The target was the ArnR1-like winged helix-turn-helix domain-containing protein from Methanomicrobia.

Target sequence: MNTEGMPLWKGTLDIPPKIGDDTKKMKRGVSTRSRWEIIQDILDVIVTTENRAKKTRIMKMAYLDWKNFQRHFGFLIDSGFIVEIDDPSEGTVYGLTRRGKELRSKLKDLELVVSV

Starting minibinder: DKFLVVRLIDRLFDALYDRKLADSDALDRFIDSLLEELDAEDVGDDSERARDVVESFAEFFADILDQNRRRRRRR

Backbone model:
């Protein structure tokens, strides 16, 4: 649910908090995320928006500029991880395919290995 | 160690992004080289988990590469 009177909103911001407090790990480099971390963030945004996310929302919430976003998003579309859905009420939105959900699960496994 | 696994997976994604892996055979050779690097680093008790993760990604992407080749040949 969008709230126009307040900024981007607490509800949305509260949902994508990753595991714990990430500011310590990313203090020097939000721009230094690896490709798999960026992919994970994109997939997480789509899942947390009920598997129906607008492209611009994904880009914004994954903290990507347009150029980098197009590269990662294109890879995900072309590889079959994300599918375009033409929703009669919302317009064009994007969701994870079965392949995309599997990729997200494997990225969570990778994250557990590095987190201990 | 943890950073080694992350670097190896990053290199896998780089190769996939650049379309340098034409089929599952090329992926297997690339994965073999990653596993050799993993074995050369003494990561101790974490090496089996790291190896499992790398191999899991290899199997997943091998299937995808093979399916994409089949789709491109259909009309």

All structures and changes in binding described here were predicted by a computational model, and none was measured.

## Variant 1: F61Y

The binder's F61, in helix 3, lay against the target's F81 and was replaced with tyrosine. The predicted change in binding was an increase, and the variant became the incumbent.

Y61 kept no lasting contact with the target. Elsewhere, the binder's D10 gained a hydrogen bond to the target's W36 and its D18 a salt bridge to the target's R35, while some packing was lost. The benefit may have come indirectly, from a small shift in fit.

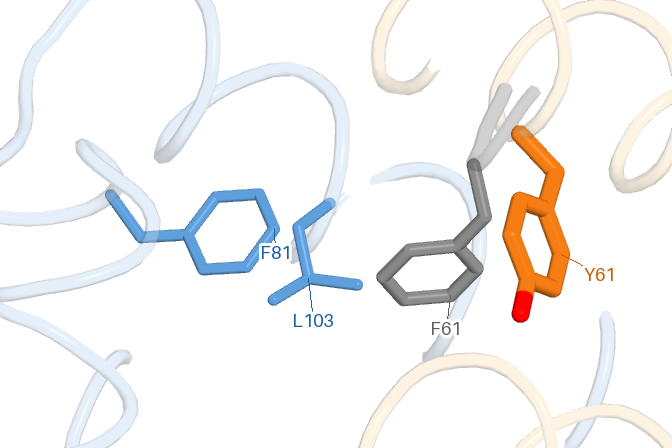
F61Y near the target's F81 and L103, with the old side chain in gray, the new in orange and target residues in blue. Here and below, any dashes link polar atoms that lie close in one sampled model; the text counts only contacts that most of the models share.

## Variant 2: Y17M

Y17, in binder helix 1, rested against the target's R35, I39, H72 and F75 and hydrogen-bonded to H72. Methionine took its place. In a word, predicted binding was worse, and by a wide margin.

M17 reached the target's R71 but lost I39 and the hydrogen bond. A flexible chain without a hydroxyl was probably a poor substitute for the ring in this partly aromatic site.

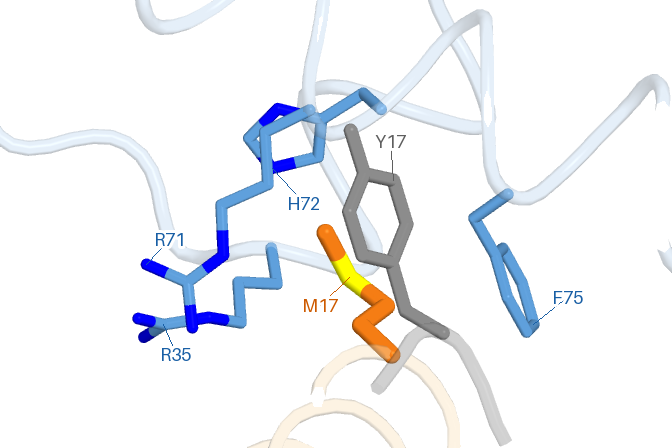
Y17M with the target's R35, R71, H72 and F75, the old binder overlaid on the new pose.

## Variant 3: D10E and Q67D

D10, in helix 1, hydrogen-bonded to the target's W36, while Q67, in helix 3, only grazed the target's R99. With both replaced, predicted affinity rose, and the pair was carried forward.

E10 now lay against the target's S34, and D67 still only grazed R99. Glutamate suits a helix better than aspartate, and an acid near R99 offers charge attraction, but neither replacement could be credited alone.

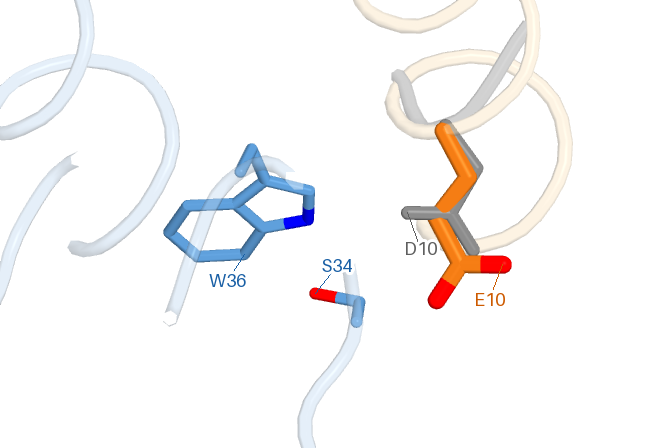
D10E beside the target's S34 and W36.

## Variant 4: R19N and F57Y

The binder's loop residue R19 brushed the target's G74, F75, D78 and S79, and F57, in helix 3, sat against the target's K106 and L110. The predicted outcome of replacing both was a large loss of affinity.

N19 had no stable contact, and Y57 kept K106 but lost L110. A hydroxyl may have been unwelcome beside that leucine, although the loop replacement could also have contributed.

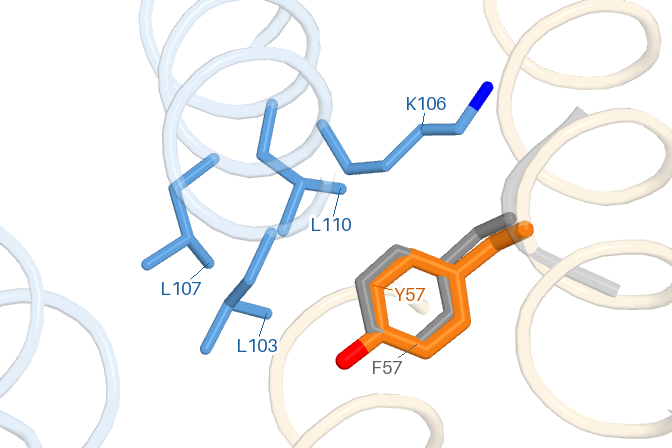
F57Y among the target's L103, K106, L107 and L110.

## Variant 5: Y17Q

Glutamine replaced the tyrosine that joined the target's R35, I39, H72 and F75. The modelled change in binding was a steep decrease.

Q17 hydrogen-bonded to both R35 and H72 and still touched F75, but it missed I39. Hydrogen bonds apparently could not make up for the ring's bulk and nonpolar surface.

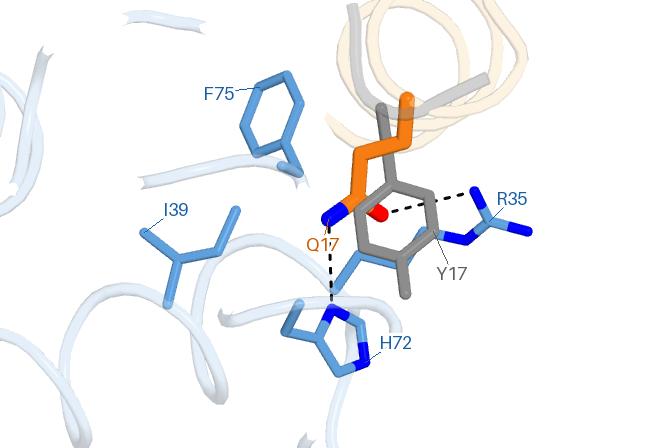
Y17Q with the target's R35, I39, H72 and F75, the old binder overlaid on the new pose.

## Variant 6: R7A

R7, in binder helix 1, had no persistent contact with the target and was shortened to alanine. The prediction was essentially neutral, so the incumbent stayed.

A7 made no contact either, suggesting that this side chain contributed little to recognition.

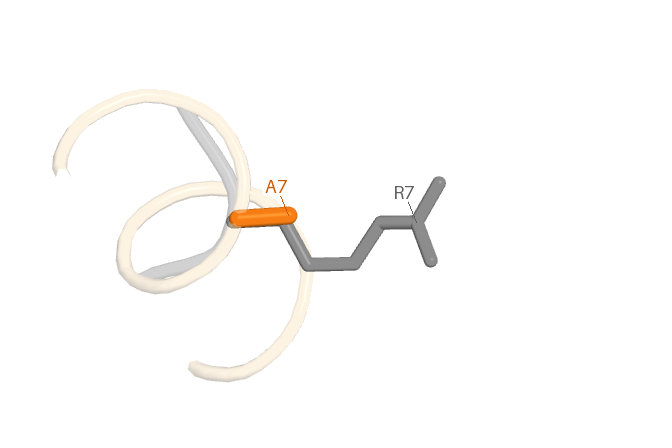
R7A, with no target residue near enough to draw.

## Variant 7: A26G

A26, in binder helix 2, likewise lacked a regular partner on the target. With glycine there, computed affinity held about steady, and the replacement was not kept.

G26 also stayed clear of the target. Glycine tends to weaken helices, but no such cost was evident here.

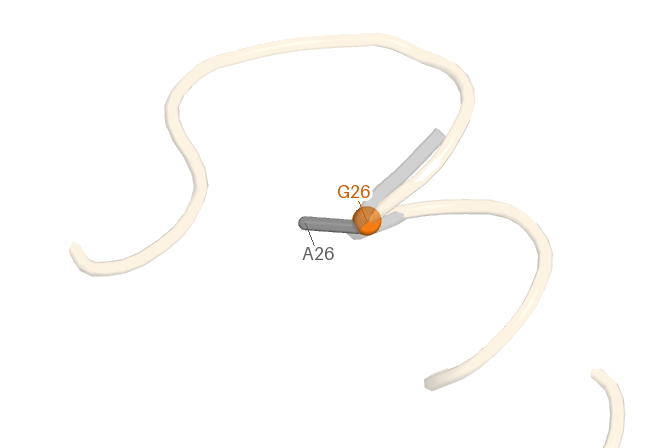
A26G, with no target residue within drawing range.

## Variant 8: E10R and F57Y

The binder's E10 touched the target's S34, and its F57 touched the target's K106 and L110. For the two replacements together, the predicted outcome was a heavy loss of affinity.

R10 lay on the target's W36. Y57 hydrogen-bonded to the backbone of K106 but again gave up L110. That repetition cast suspicion on the tyrosine, though it was never tested alone, and a positive charge near the target's R35 may also have hurt.

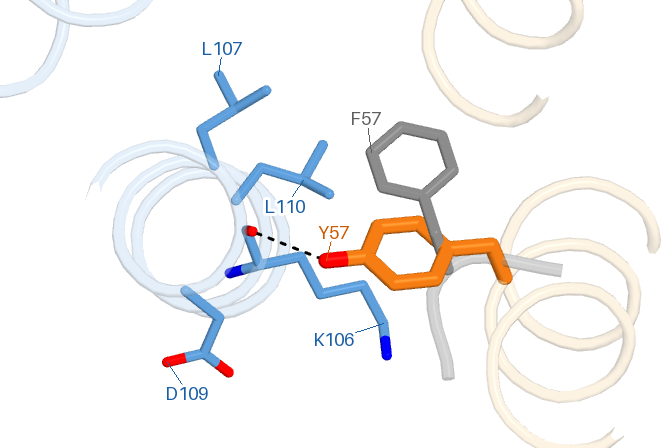
F57Y beside the target's K106, L107, D109 and L110.

## Variant 9: F13N and D14Y

In binder helix 1, F13 nestled among the target's R35, W36, I39 and L107, and D14 formed a salt bridge with R35. When both were replaced, predicted binding decreased sharply.

The binder could no longer be placed reliably on the target, so no new contacts could be assigned. Removing a hydrophobic anchor and a neighbouring charge pair together was the likely cause, their shares unknown.

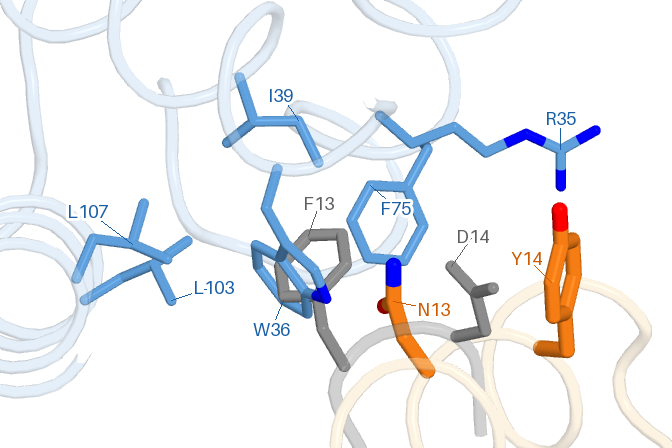
F13N and D14Y with the target's R35, W36, I39, F75, L103 and L107.

## Variant 10: D18N and R19G

The binder's D18 formed a salt bridge with the target's R35, while its R19 skimmed the target's G74, F75, D78 and S79. Replacing both proved roughly neutral in the prediction, and the incumbent remained.

N18 only brushed R35, and G19 had no lasting contact. Both original side chains seemed dispensable in this combination, perhaps because the binder's D14 could still pair with R35.

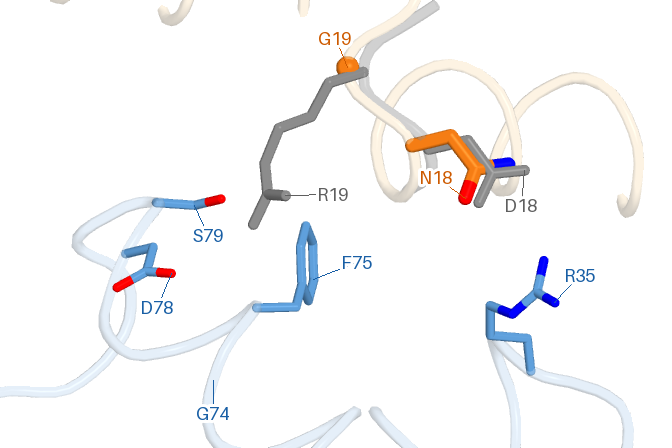
D18N and R19G near the target's R35, G74, F75, D78 and S79.

## Variant 11: V5N

V5, in helix 1, made glancing contact with the target's V113 and V114. Asparagine there left expected affinity about level and was not adopted.

N5 still grazed V113. The position was probably too peripheral for polarity to matter much.

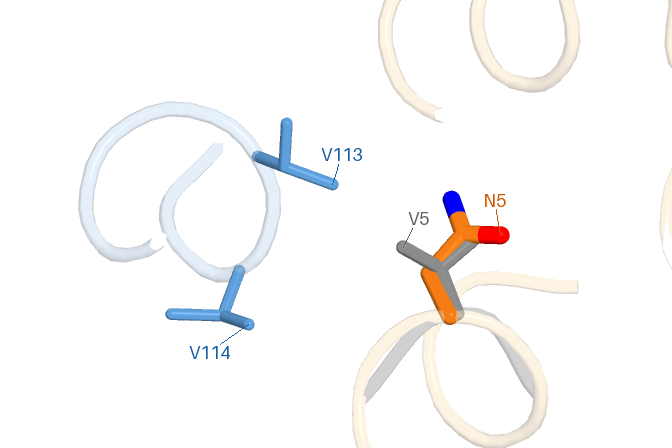
V5N next to the target's V113 and V114.

## Variant 12: E10D and D18T

E10, which lay on the target's S34, reverted to aspartate, and D18, paired with the target's R35, became threonine. The predicted outcome was a large loss of affinity.

D10 kept S34 and hydrogen-bonded to the backbone of R35, while T18 had no stable contact. The missing salt bridge was an incomplete explanation, since variant 10 had tolerated its loss. The shorter acid, or threonine's poor fit to a helix, may have contributed.

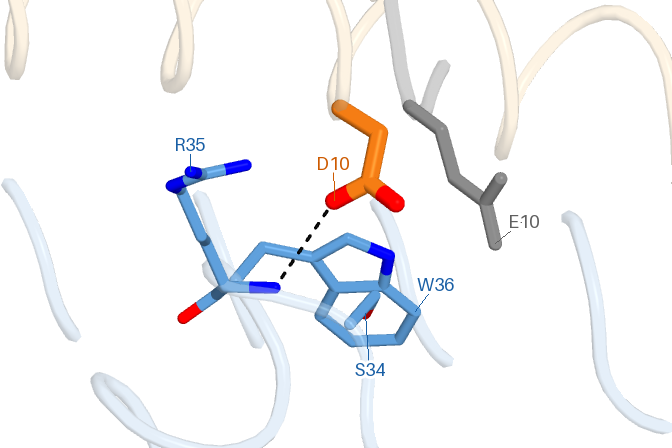
E10D with the target's S34, R35 and W36.

## Variant 13: F60L

F60, in helix 3, spread across the target's F81, E102, L103 and K106. With leucine in its place, modelled binding showed a marked decrease.

L60 lost E102 and picked up the target's R99. Farther away, the binder's F13, Y17 and V53 lost the target's L107, I39 and V113, respectively. The broad ring probably helped seat both helices in a way leucine could not.

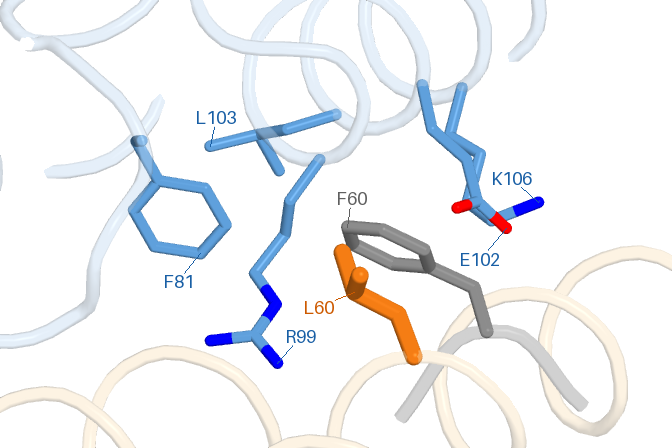
F60L among the target's F81, R99, E102, L103 and K106.

## Variant 14: Y17F and R19Y

The binder's Y17 held its site around the target's I39 and H72, and its R19 lightly touched the target near F75 and D78. With phenylalanine and tyrosine substituted, respectively, the prediction was much worse.

F17 reached the target's R71 but lost I39 and the hydrogen bond to H72, and Y19 only grazed F75 and D78. Together with variants 2 and 5, this suggested a need for both ring and hydroxyl, though R19Y clouded the comparison.

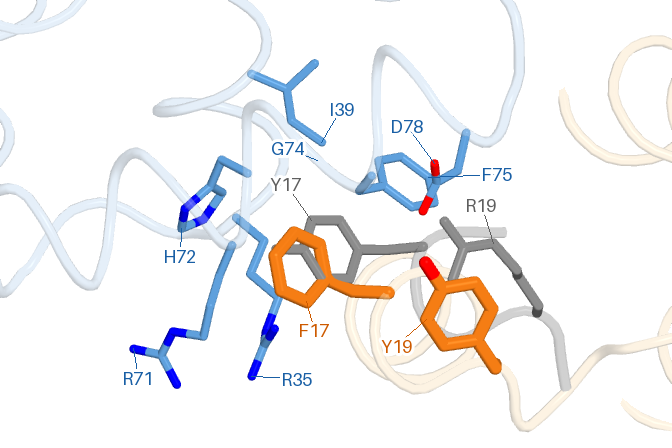
Y17F and R19Y with the target's R35, I39, R71, H72, G74, F75 and D78.

## Variant 15: D18S and R19Q

Serine replaced D18, a salt-bridge partner of the target's R35, and glutamine replaced R19, which skirted the target's surface around D78. Predicted affinity fell steeply.

Neither new residue kept a steady contact, and the binder's F13 slipped off R35. Asparagine's light touch on R35 in variant 10 may have mattered, but the contacts did not clearly explain so large a difference.

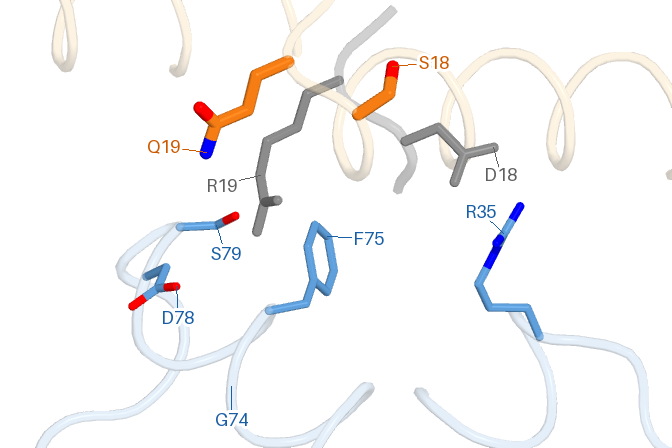
D18S and R19Q near the target's R35, G74, F75, D78 and S79.

## Variant 16: S33E and D63R

S33, in binder helix 2, had no regular target contact, while D63, in helix 3, sat close to the like-charged E102 of the target. The predicted outcome of replacing both was a gain of affinity, and this became the incumbent.

E33 remained out of contact. R63 formed a salt bridge with E102, although it lay near the target's positive K106, and the binder's N68 gained a hydrogen bond to the target's R99. Turning repulsion into attraction was the likeliest reason, though D63R was not tested alone.

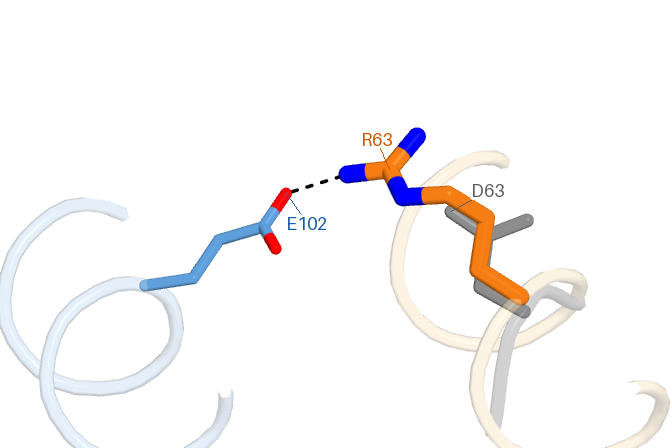
D63R beside the target's E102.

## Variant 17: F13M

Methionine replaced the phenylalanine lodged among the target's R35, W36, I39 and L107. The computed change in binding was a large decrease.

M13 retained only W36, and the binder's I9 and Y17 lost their contacts with the target's W36 and I39, respectively. Hydrophobicity alone seemed insufficient, and the ring probably supported its neighbours' packing too.

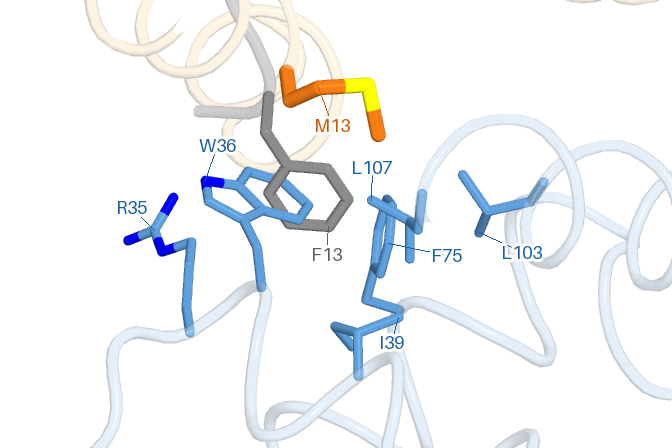
F13M with the target's R35, W36, I39, F75, L103 and L107.

## What the target favored

The best design was variant 16, carrying D10E, S33E, F61Y, D63R and Q67D. Its predicted binding was far better than that of the starting design, and its interface was modelled with confidence.

Final sequence: DKFLVVRLIERLFDALYDRKLADSDALDRFIDELLEELDAEDVGDDSERARDVVESFAEFYARILDDNRRRRRRR

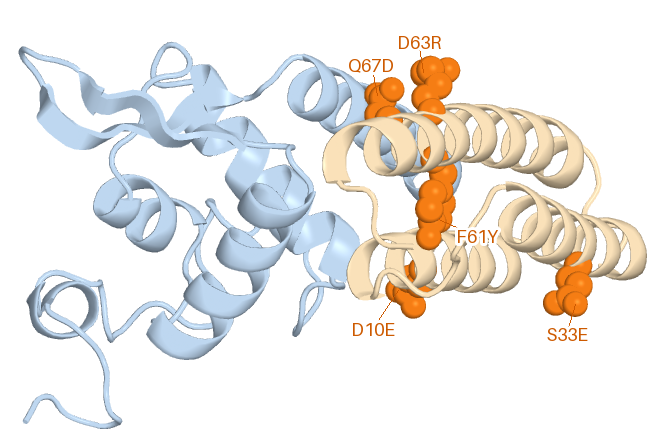
The final complex, with the target in pale blue, the binder in pale orange and side chains changed from the start as orange spheres.

The predictions favored aromatic anchors on binder helices 1 and 3. Phenylalanine at 13 suited the target's W36, I39 and L107, and tyrosine at 17 reached the target's I39 and F75 while hydrogen-bonding to H72. Phenylalanine at 60 covered the target's F81 and L103. At 57, phenylalanine against the target's L110 was preferred, on less direct evidence. The binder's V6, I9, V53 and I64 added nonpolar packing but were never varied.

Around this core, the best design matched charges: acids at 14 and 18 for the target's R35, arginine at 63 for its E102, and aspartate at 67, which in the end formed a salt bridge with its R99. Glutamate at 10 and tyrosine at 61 were retained for less clear reasons, and binder positions 5, 7 and 26 tolerated the replacements tried.

The predictions argued against smaller or more flexible side chains at 13, 17 and 60, even where these added a hydrogen bond. More tentatively, they disfavored a hydroxyl at 57, serine or threonine at 18, and an acid facing the target's E102.